The target is a DUF3887 domain-containing protein from Terrisporobacter: MKKLRLLLMITLGCVMLGGCSSNKLSDDFNEEELKTTTKEVIQRLCNEEYDKIKEMSGKELIDAGVTEKIKEVWEPMAKDLGKFHSFDKEAVVGNGDQATVVIISKFENGNVKFTISYNKDMKLTGFYIK

The starting design is a 78-residue minibinder: SEEEREELLKLLERKYLDFLKNNPGLPEKARAAIFVIYMLVKKLIEQQDDSEVKLDEDDIEDFVYEMKEIAEFYKKLQ

Co-folded model of the target and the binder:
């Protein structure tokens, strides 16, 4: 029940988000690249490569101190989850000049939903684990 | 089953629309973020038959909680 609460940061899309905005992925993004990058982030997390995740992160995420909080939340969860097994469900949506990916990942003792957002430079702008 | 998937999709949509109706003063950024999460959960449910992980009503309640967290976050930014 107590889960990591990392914010999804959505920048500058608000002009395009008036009411019934489309969730269409901007041409600046490639869906398969988004999925592959997200799997890389998850694997780096499983390998405790937090500095490499910080290198992939945008300024806003770093300034909010989110990259430091990832370790604090993840390591207790990882002890309970056991070894990484496989990736399962994957989805991508666009939101203006950002994109958000969700991947459900299976571990020995449970599943984790990773929700990660990117800006047009493919830097992380949001990170949410449940 | 296809029937269970469709029932979950209907429940998801109802919870989403009810949240918007009950929170008409949401900041635009919160509304946008909530829509993104709604679409992501919808896409995951649409994959029910193609994967080992099955979403159920507990995942809909998690989505309701996520909407509340997003709304609170963006209210604090004001």
């Amino acid at each position: 029940m107590k889960k990591l609460r990392l914010l999804l940061m959505i920048t500058l899309g608000c002009v395009m988000l008036g009411g019934c905005s489309s969730n269409k992925l901007s041409d600046d993004f490639n869906e398969e690249e988004l999925k592959t990058t997200t799997k890389e982030v998850i694997q780096r997390l499983c390998n405790e490569e937090y500095d490499k995740i910080k290198e992939m992160s945008g300024k806003e995420l770093i300034d909010a101190g989110v990259t430091e909080k990832i370790k604090e939340v993840w390591e207790p969860m990882a002890k309970d989850l056991g070894k990484f097994h496989s990736f399962d469900k994957e989805a991508v949506v666009g939101n203006g000049d950002q994109a958000t990916v969700v991947i459900i990942s299976k571990f020995e003792n449970g599943n984790v939903k990773f929700t990660i957002s990117y800006n047009k430079d493919m830097k992380l702008t949001g990170f949410y684990i449940k | 089953s296809e029937e269970e998937r469709e029932e979950l999709l209907k429940l998801l949509e109802r919870k989403y629309l009810d949240f918007l109706k009950n929170n008409p003063g949401l900041p635009e950024k919160a509304r946008a973020a909530i829509f993104v999460i709604y679409m992501l959960v919808k896409k995951l449910i649409e994959q029910q038959d193609d994967s080992e992980v099955k979403l159920d009503e507990d995942d809909i309640e998690d989505f309701v909680y996520e909407m509340k967290e997003i709304a609170e976050f963006y209210k604090k930014l004001q």

The site is mostly beta strands. The binder's second helix covers target Ala91, Val93, Val102 and Ile104, the following loop meets target Asp88 and Lys89, and the third helix reaches target Lys113, Tyr128 and Lys130. Residues belong to the binder unless labelled as the target's.

All structures and binding outcomes here are computed, not measured. Each variant is made from, and compared with, the working design: the best so far.

## Variant 1

Q: Leu44 touches target Lys89, Val102 and Ile104, Tyr65 meets target Arg5, and Phe73 has no steady partner. Is binding tighter, looser or the same with Leu44 to Asn, Tyr65 to Trp and Phe73 to Lys?

A: Far looser, by prediction. No reliable pose emerges, perhaps partly because polar Asn44 suits the hydrophobic patch poorly.

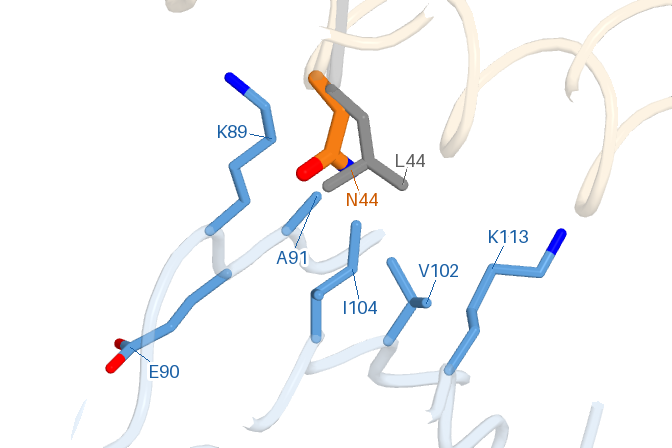
Leu44 (gray) to Asn (orange), overlaid on the earlier pose, with target residues including Lys89, Val102 and Ile104 in blue. Throughout, dashed lines are the polar contacts of just the one model drawn; the description keeps to bonds found in a majority of the models.

## Variant 2

Q: Say we change Glu28 to Asp, Lys29 to Arg and Tyr74 to Phe, where only Lys29 grazes the target, at Cys14. Gain, loss or no real change?

A: A large predicted loss. The binder cannot be placed confidently, which these sparse contacts don't explain.

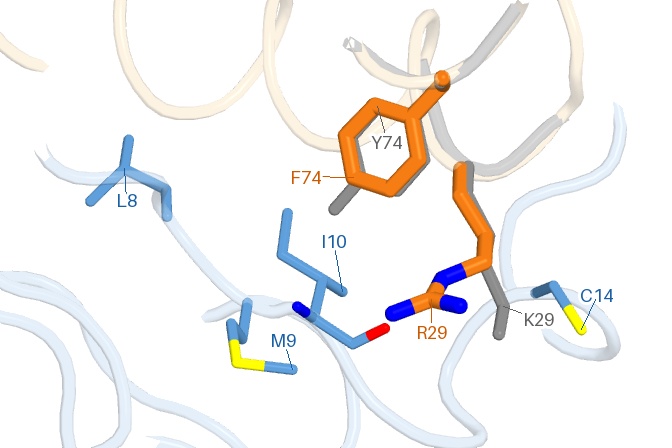
Tyr74 to Phe and Lys29 to Arg, overlaid on the earlier pose near target Ile10 and Cys14.

## Variant 3

Q: In helix 2, Lys29 grazes target Cys14, Ile37 grazes target Thr115, and Met39 rests on target Asn23 and Val93. Do Lys29 to Gln, Ile37 to Gln and Met39 to Glu weaken binding?

A: No, predicted binding is stronger, and this becomes the working design. Gln29 reaches target Leu12, Gln37 stays peripheral, and Glu39 keeps target Val93. Polar side chains may suit these margins.

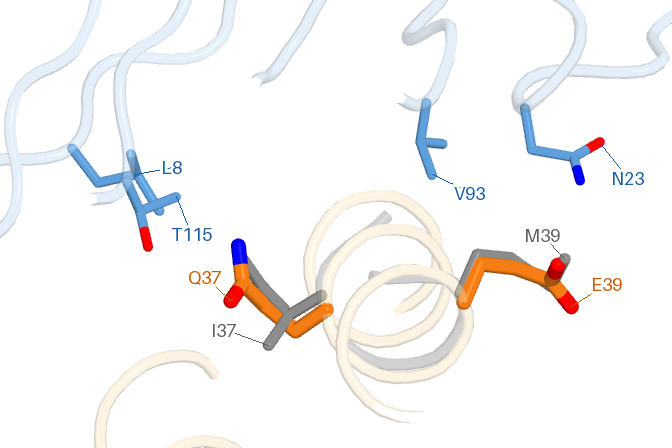
Met39 to Glu and Ile37 to Gln, near target Asn23, Val93 and Thr115.

## Variant 4

Q: Ala33 brushes target Ile10, Leu55 lies against target Lys89, and Tyr65 skims target Lys2. Do Ala33 to Val, Leu55 to His and Tyr65 to Trp favor binding?

A: They strongly disfavor predicted binding. Val33 presses on target Ile10, but His55 and Trp65 lack partners and the binder shifts, possibly to accommodate the added bulk.

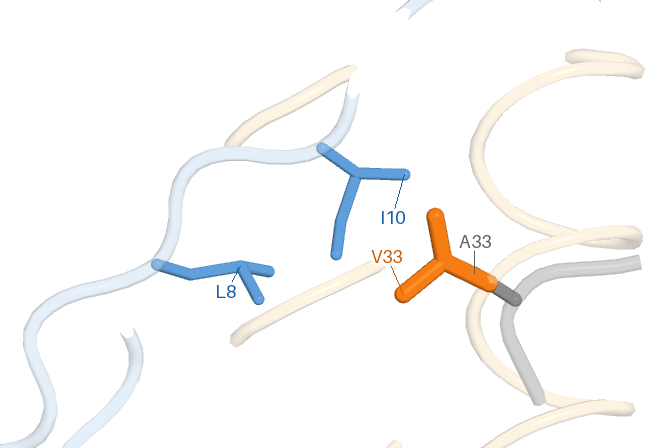
Ala33 to Val, near target Leu8 and Ile10.

## Variant 5

Q: Loop residue Val53 nestles among target Asp88, Ile104, Lys106 and Asn111, while Asp62 and Glu66 form salt bridges with target Lys130 and Lys113. What's the verdict on Val53 to Ser, Asp62 to Trp and Glu66 to Ile?

A: Much looser predicted binding, without a dependable pose. Removing a hydrophobic anchor and the acids together is probably too much.

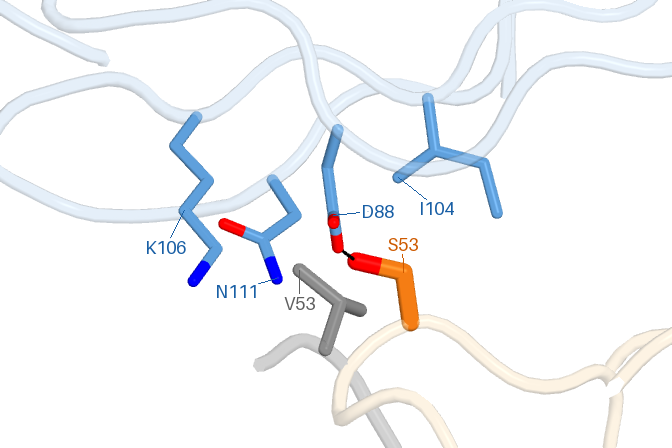
Val53 to Ser, near target Asp88, Ile104 and Lys106.

## Variant 6

Q: Gln47 hydrogen-bonds to target Lys89 and Glu90, Glu66 pairs with target Lys113, and Tyr74 brushes target Ile10. Gain or loss from Gln47 to Phe, Glu66 to Met and Tyr74 to Ala?

A: A large computed loss. The pose becomes uncertain, plausibly because nonpolar side chains cannot replace the polar links.

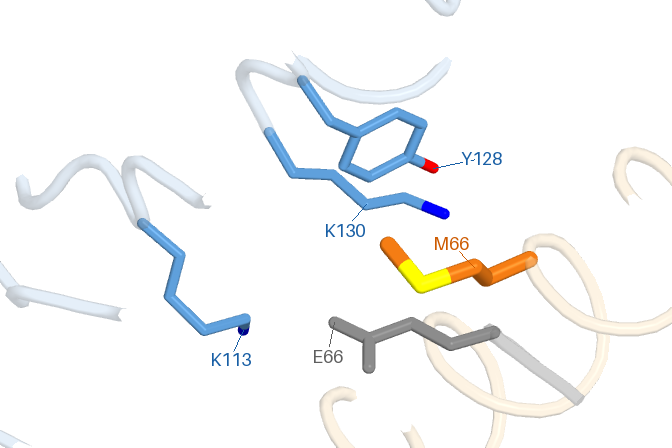
Glu66 to Met, near target Lys113, Tyr128 and Lys130.

## Variant 7

Q: Gln29 and Ala32 touch target Leu12, and Lys43 lies across target Ala91 and Val93. Do Gln29 to Ile, Ala32 to Gln and Lys43 to Phe make a weaker binder?

A: Yes, far weaker in prediction, with no trustworthy pose. A rigid ring may not fit where flexible lysine does.

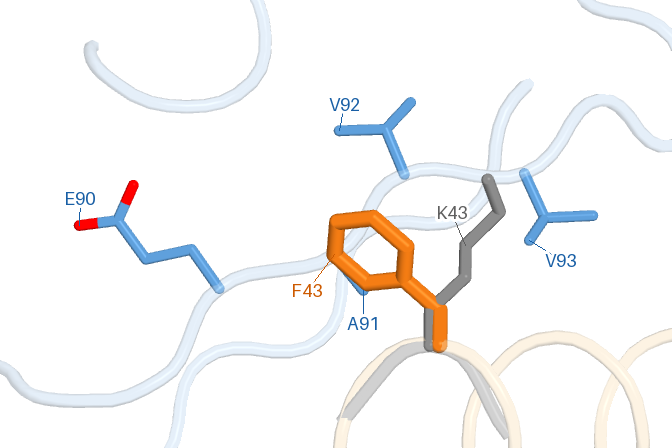
Lys43 to Phe, overlaid on the earlier pose near target Ala91 and Val93.

## Variant 8

Q: Glu39 touches target Val93, Ser51 hydrogen-bonds to target Asp88 and Lys89, and Glu52 pairs with target Lys106. Do Glu39 to Asp, Ser51 to Gly and Glu52 to Asn help or hurt?

A: They hurt modelled binding badly. Asp39 gains a hydrogen bond to target Asn23, but the binder shifts. Losing the serine's bonds and the loop's salt bridge likely outweighs that gain.

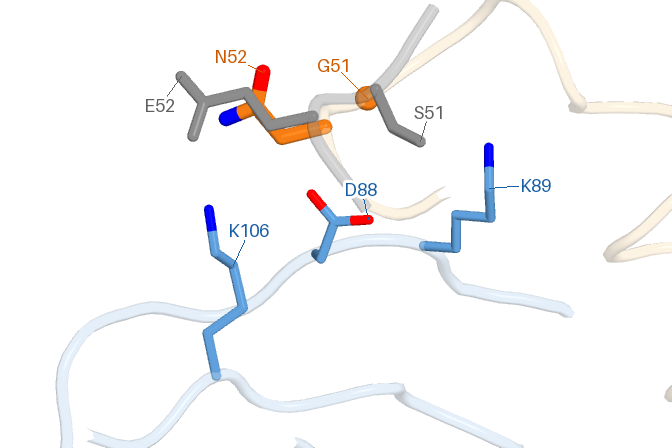
Glu52 to Asn and Ser51 to Gly, near target Asp88, Lys89 and Lys106.

## Variant 9

Q: Gln37 skims target Leu8 and Thr115, Ser51 bonds to target Asp88 and Lys89, and Glu66 pairs with target Lys113. Tighter or looser with Gln37 to Lys, Ser51 to Phe and Glu66 to Met?

A: Far looser, as computed. The binder docks differently, with Phe51 on target Ala91 and Val93, suggesting the ring cannot use serine's polar niche.

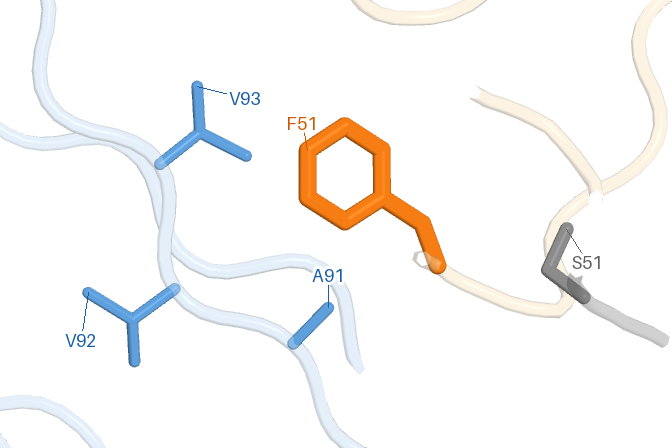
Ser51 to Phe near target Ala91 and Val93, with the old binder overlaid on the new pose.

## Variant 10

Q: Gln37 and Val41 only graze the target, while Glu52 pairs with target Lys106. Say we make Gln37 to Pro, Val41 to Ser and Glu52 to Asp: gain or loss?

A: No real predicted change, so the working design stays. The pose shifts and Pro37 and Ser41 lack partners, but Asp52 keeps the salt bridge, which may matter more.

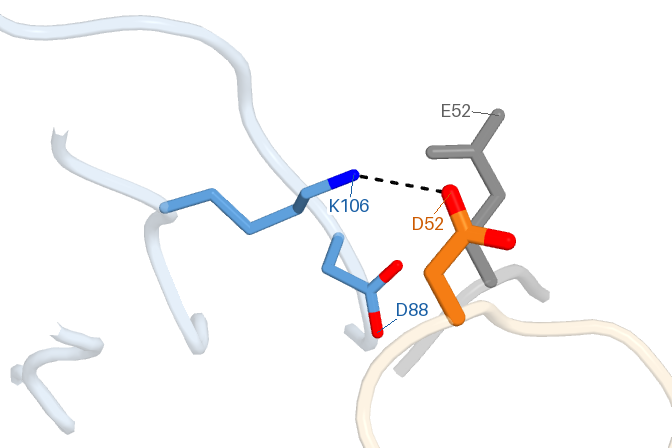
Glu52 to Asp, near target Asp88 and Lys106.

## Variant 11

Q: Phe35 touches target Asn23, Val53 sits against target Asp88 and Ile104, and Glu69 meets target Leu6. Do Phe35 to Thr, Val53 to Gln and Glu69 to Trp weaken binding?

A: Yes, predicted binding is much weaker. Thr35 only brushes its partner, and Trp69 meets target Leu8. Gln53 keeps a backbone bond to target Lys89 but loses valine's packing, a likely cost.

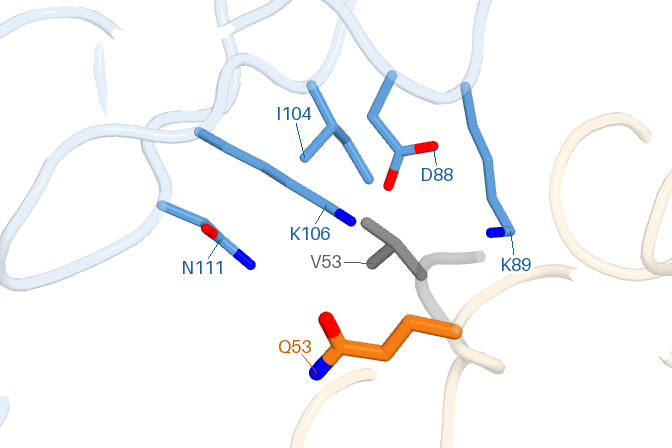
Val53 to Gln, near target Asp88, Lys89 and Ile104.

## Variant 12

Q: Leu12 in helix 1 has no steady partner, Phe35 touches target Asn23, and Phe73 touches target Met9. Do Leu12 to Ala, Phe35 to Asn and Phe73 to Tyr favor binding?

A: They favor predicted binding and are carried forward. Ala12 remains unengaged and Tyr73 grazes target Ile10. Asn35 hydrogen-bonds to target Asn23, plausibly a better polar match, and Asp62 gains a salt bridge to target Arg5.

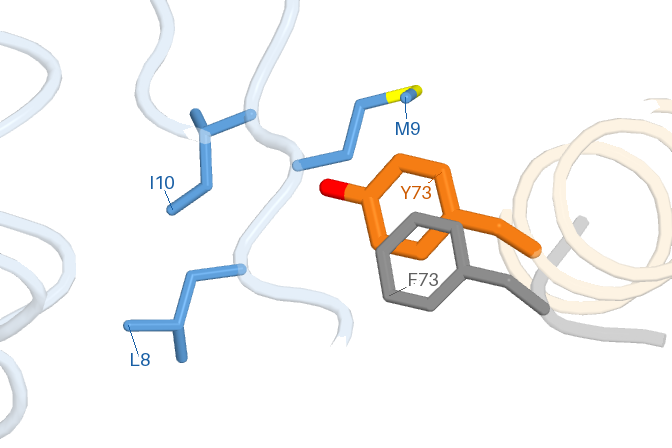
Phe73 to Tyr, near target Met9 and Ile10.

## Variant 13

Q: Glu39 touches target Asn23 and Val93, Gln48 hydrogen-bonds to target Lys89, and Ser51 to target Asp88 and Lys89. What's the verdict on Glu39 to Tyr, Gln48 to Arg and Ser51 to Gln?

A: Looser, by prediction. The binder shifts, Tyr39 leaves target Val93, Arg48 disengages, and Gln51 touches its partners without bonding. The missing hydrogen bonds probably contribute.

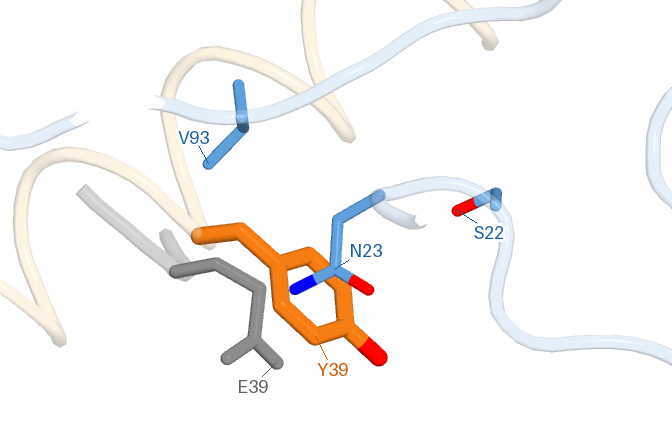
Glu39 to Tyr, near target Ser22, Asn23 and Val93.

## Variant 14

Q: Glu39 touches target Asn23 and Val93, Phe63 has no steady partner, and Glu69 hydrogen-bonds to target Tyr128. Gain or loss from Glu39 to Gln, Phe63 to Leu and Glu69 to Val?

A: No real computed change, and nothing is kept. Gln39 holds the same contacts, suggesting charge is optional there, while Glu66 takes over the bond to target Tyr128.

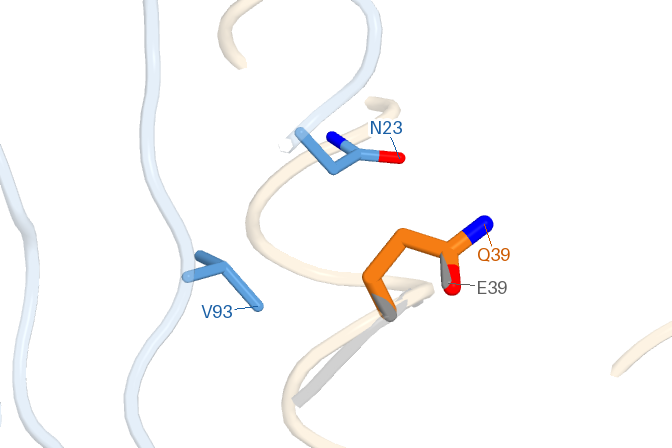
Glu39 to Gln, near target Asn23 and Val93.

## Variant 15

Q: Glu28 is unengaged, Gln29 skims target Gly13, and Tyr65 skims target Arg5. Do Glu28 to Lys, Gln29 to Lys and Tyr65 to Phe weaken binding?

A: No, predicted binding is about the same, and the working design stays. Phe65 settles against target Arg5. Neither lysine finds a partner, which may be why they are tolerated.

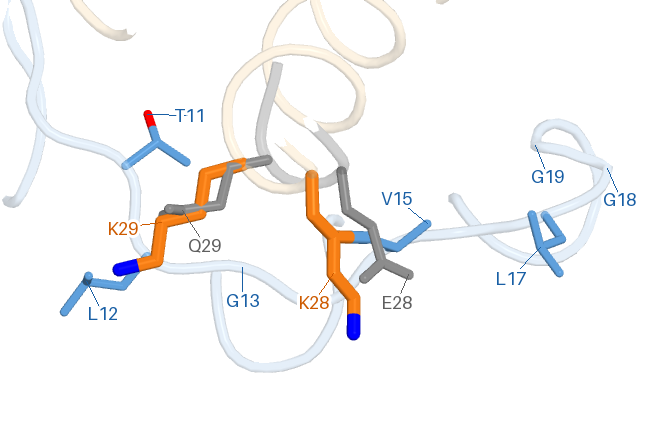
Gln29 to Lys and Glu28 to Lys, near target Leu12 and Gly13.

## Variant 16

Q: Glu66 pairs with target Lys113 and Lys130, Glu69 bonds to target Tyr128, and Lys76 is unengaged. Do Glu66 to Gln, Glu69 to Gln and Lys76 to Ala favor or disfavor binding?

A: Neither appreciably, as modelled, so they are dropped. Of these, only Gln66 touches the target, at Tyr128. Asp59 and Asp62 form new salt bridges to those lysines, apparently compensating.

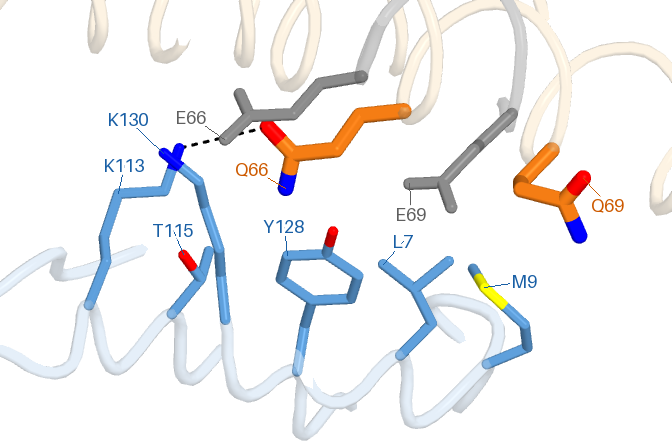
Glu66 to Gln and Glu69 to Gln, near target Lys113, Tyr128 and Lys130.

## Variant 17

Q: Asp62 pairs with target Arg5 and Lys130, Tyr65 skims target Arg5, and Glu69 bonds to target Tyr128. Tighter or looser with Asp62 to Thr, Tyr65 to Glu and Glu69 to Asp?

A: Tighter in prediction, giving a new working design. Thr62 hydrogen-bonds to target Lys3, and Glu65 grazes target Lys130. Asp69 pairs with that lysine while bonding to and resting against target Tyr128, so the shorter acid may fit better.

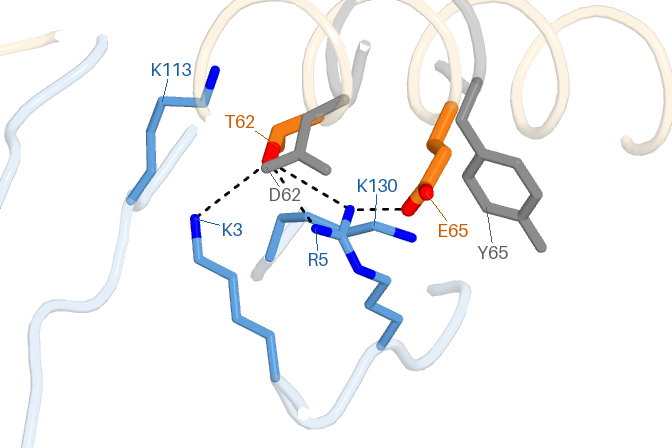
Asp62 to Thr and Tyr65 to Glu, near target Lys3, Arg5 and Lys130.

## Variant 18

Q: Asn35 bonds to target Asn23, Glu52 pairs with target Lys106, and Val53 touches target Asp88, Ile104 and Lys106. Gain or loss from Asn35 to Ser, Glu52 to Asp and Val53 to Ile?

A: A predicted loss. Those contacts survive, but Asp52 sits near the like-charged target Asp88, and Gln48 loses a backbone bond to target Lys89. Since variant 10 tolerates Asp52, the cause is unclear.

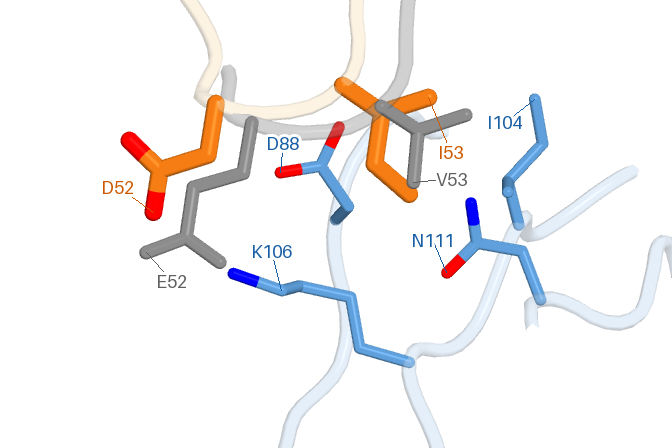
Val53 to Ile and Glu52 to Asp, near target Asp88, Ile104 and Lys106.

## What this target wants

The best design combines variants 3, 12 and 17 and is predicted to bind far better than the start: SEEEREELLKLAERKYLDFLKNNPGLPEQARAAINVQYELVKKLIEQQDDSEVKLDEDDIETFVEEMKDIAEYYKKLQ

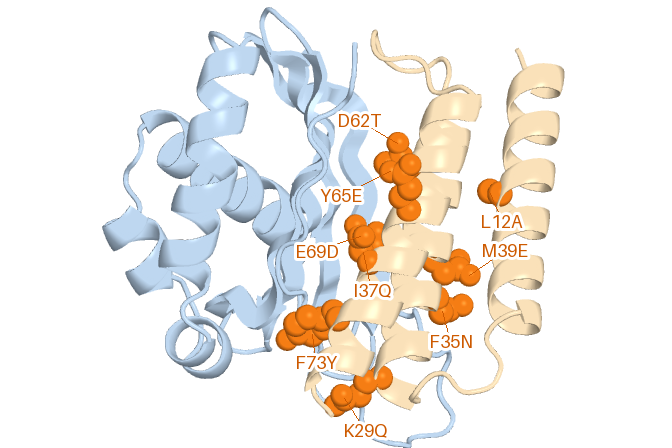
The final complex, with the target pale blue, the binder pale orange and changed side chains as orange spheres.

Because the changes come in groups, lessons about single positions are inferences. The predictions favor keeping Val36, Leu40, Leu44 and the flexible Lys43 over the target's hydrophobic strands. Next to them, they favor Gln47 and a small, hydrogen-bonding Ser51 near target Lys89, an acid at 52 for target Lys106, and compact Val53 against target Ile104.

At the margins, they favor polar partners: Asn35 and Glu or Gln at 39 by target Asn23, Thr62 for target Lys3, and helix 3 acids such as Glu66 and Asp69 facing target Lys113, Tyr128 and Lys130. They argue against replacing Ser51 or Val53, putting Trp at 65, or making 66 hydrophobic, since every variant that does so is predicted to bind worse.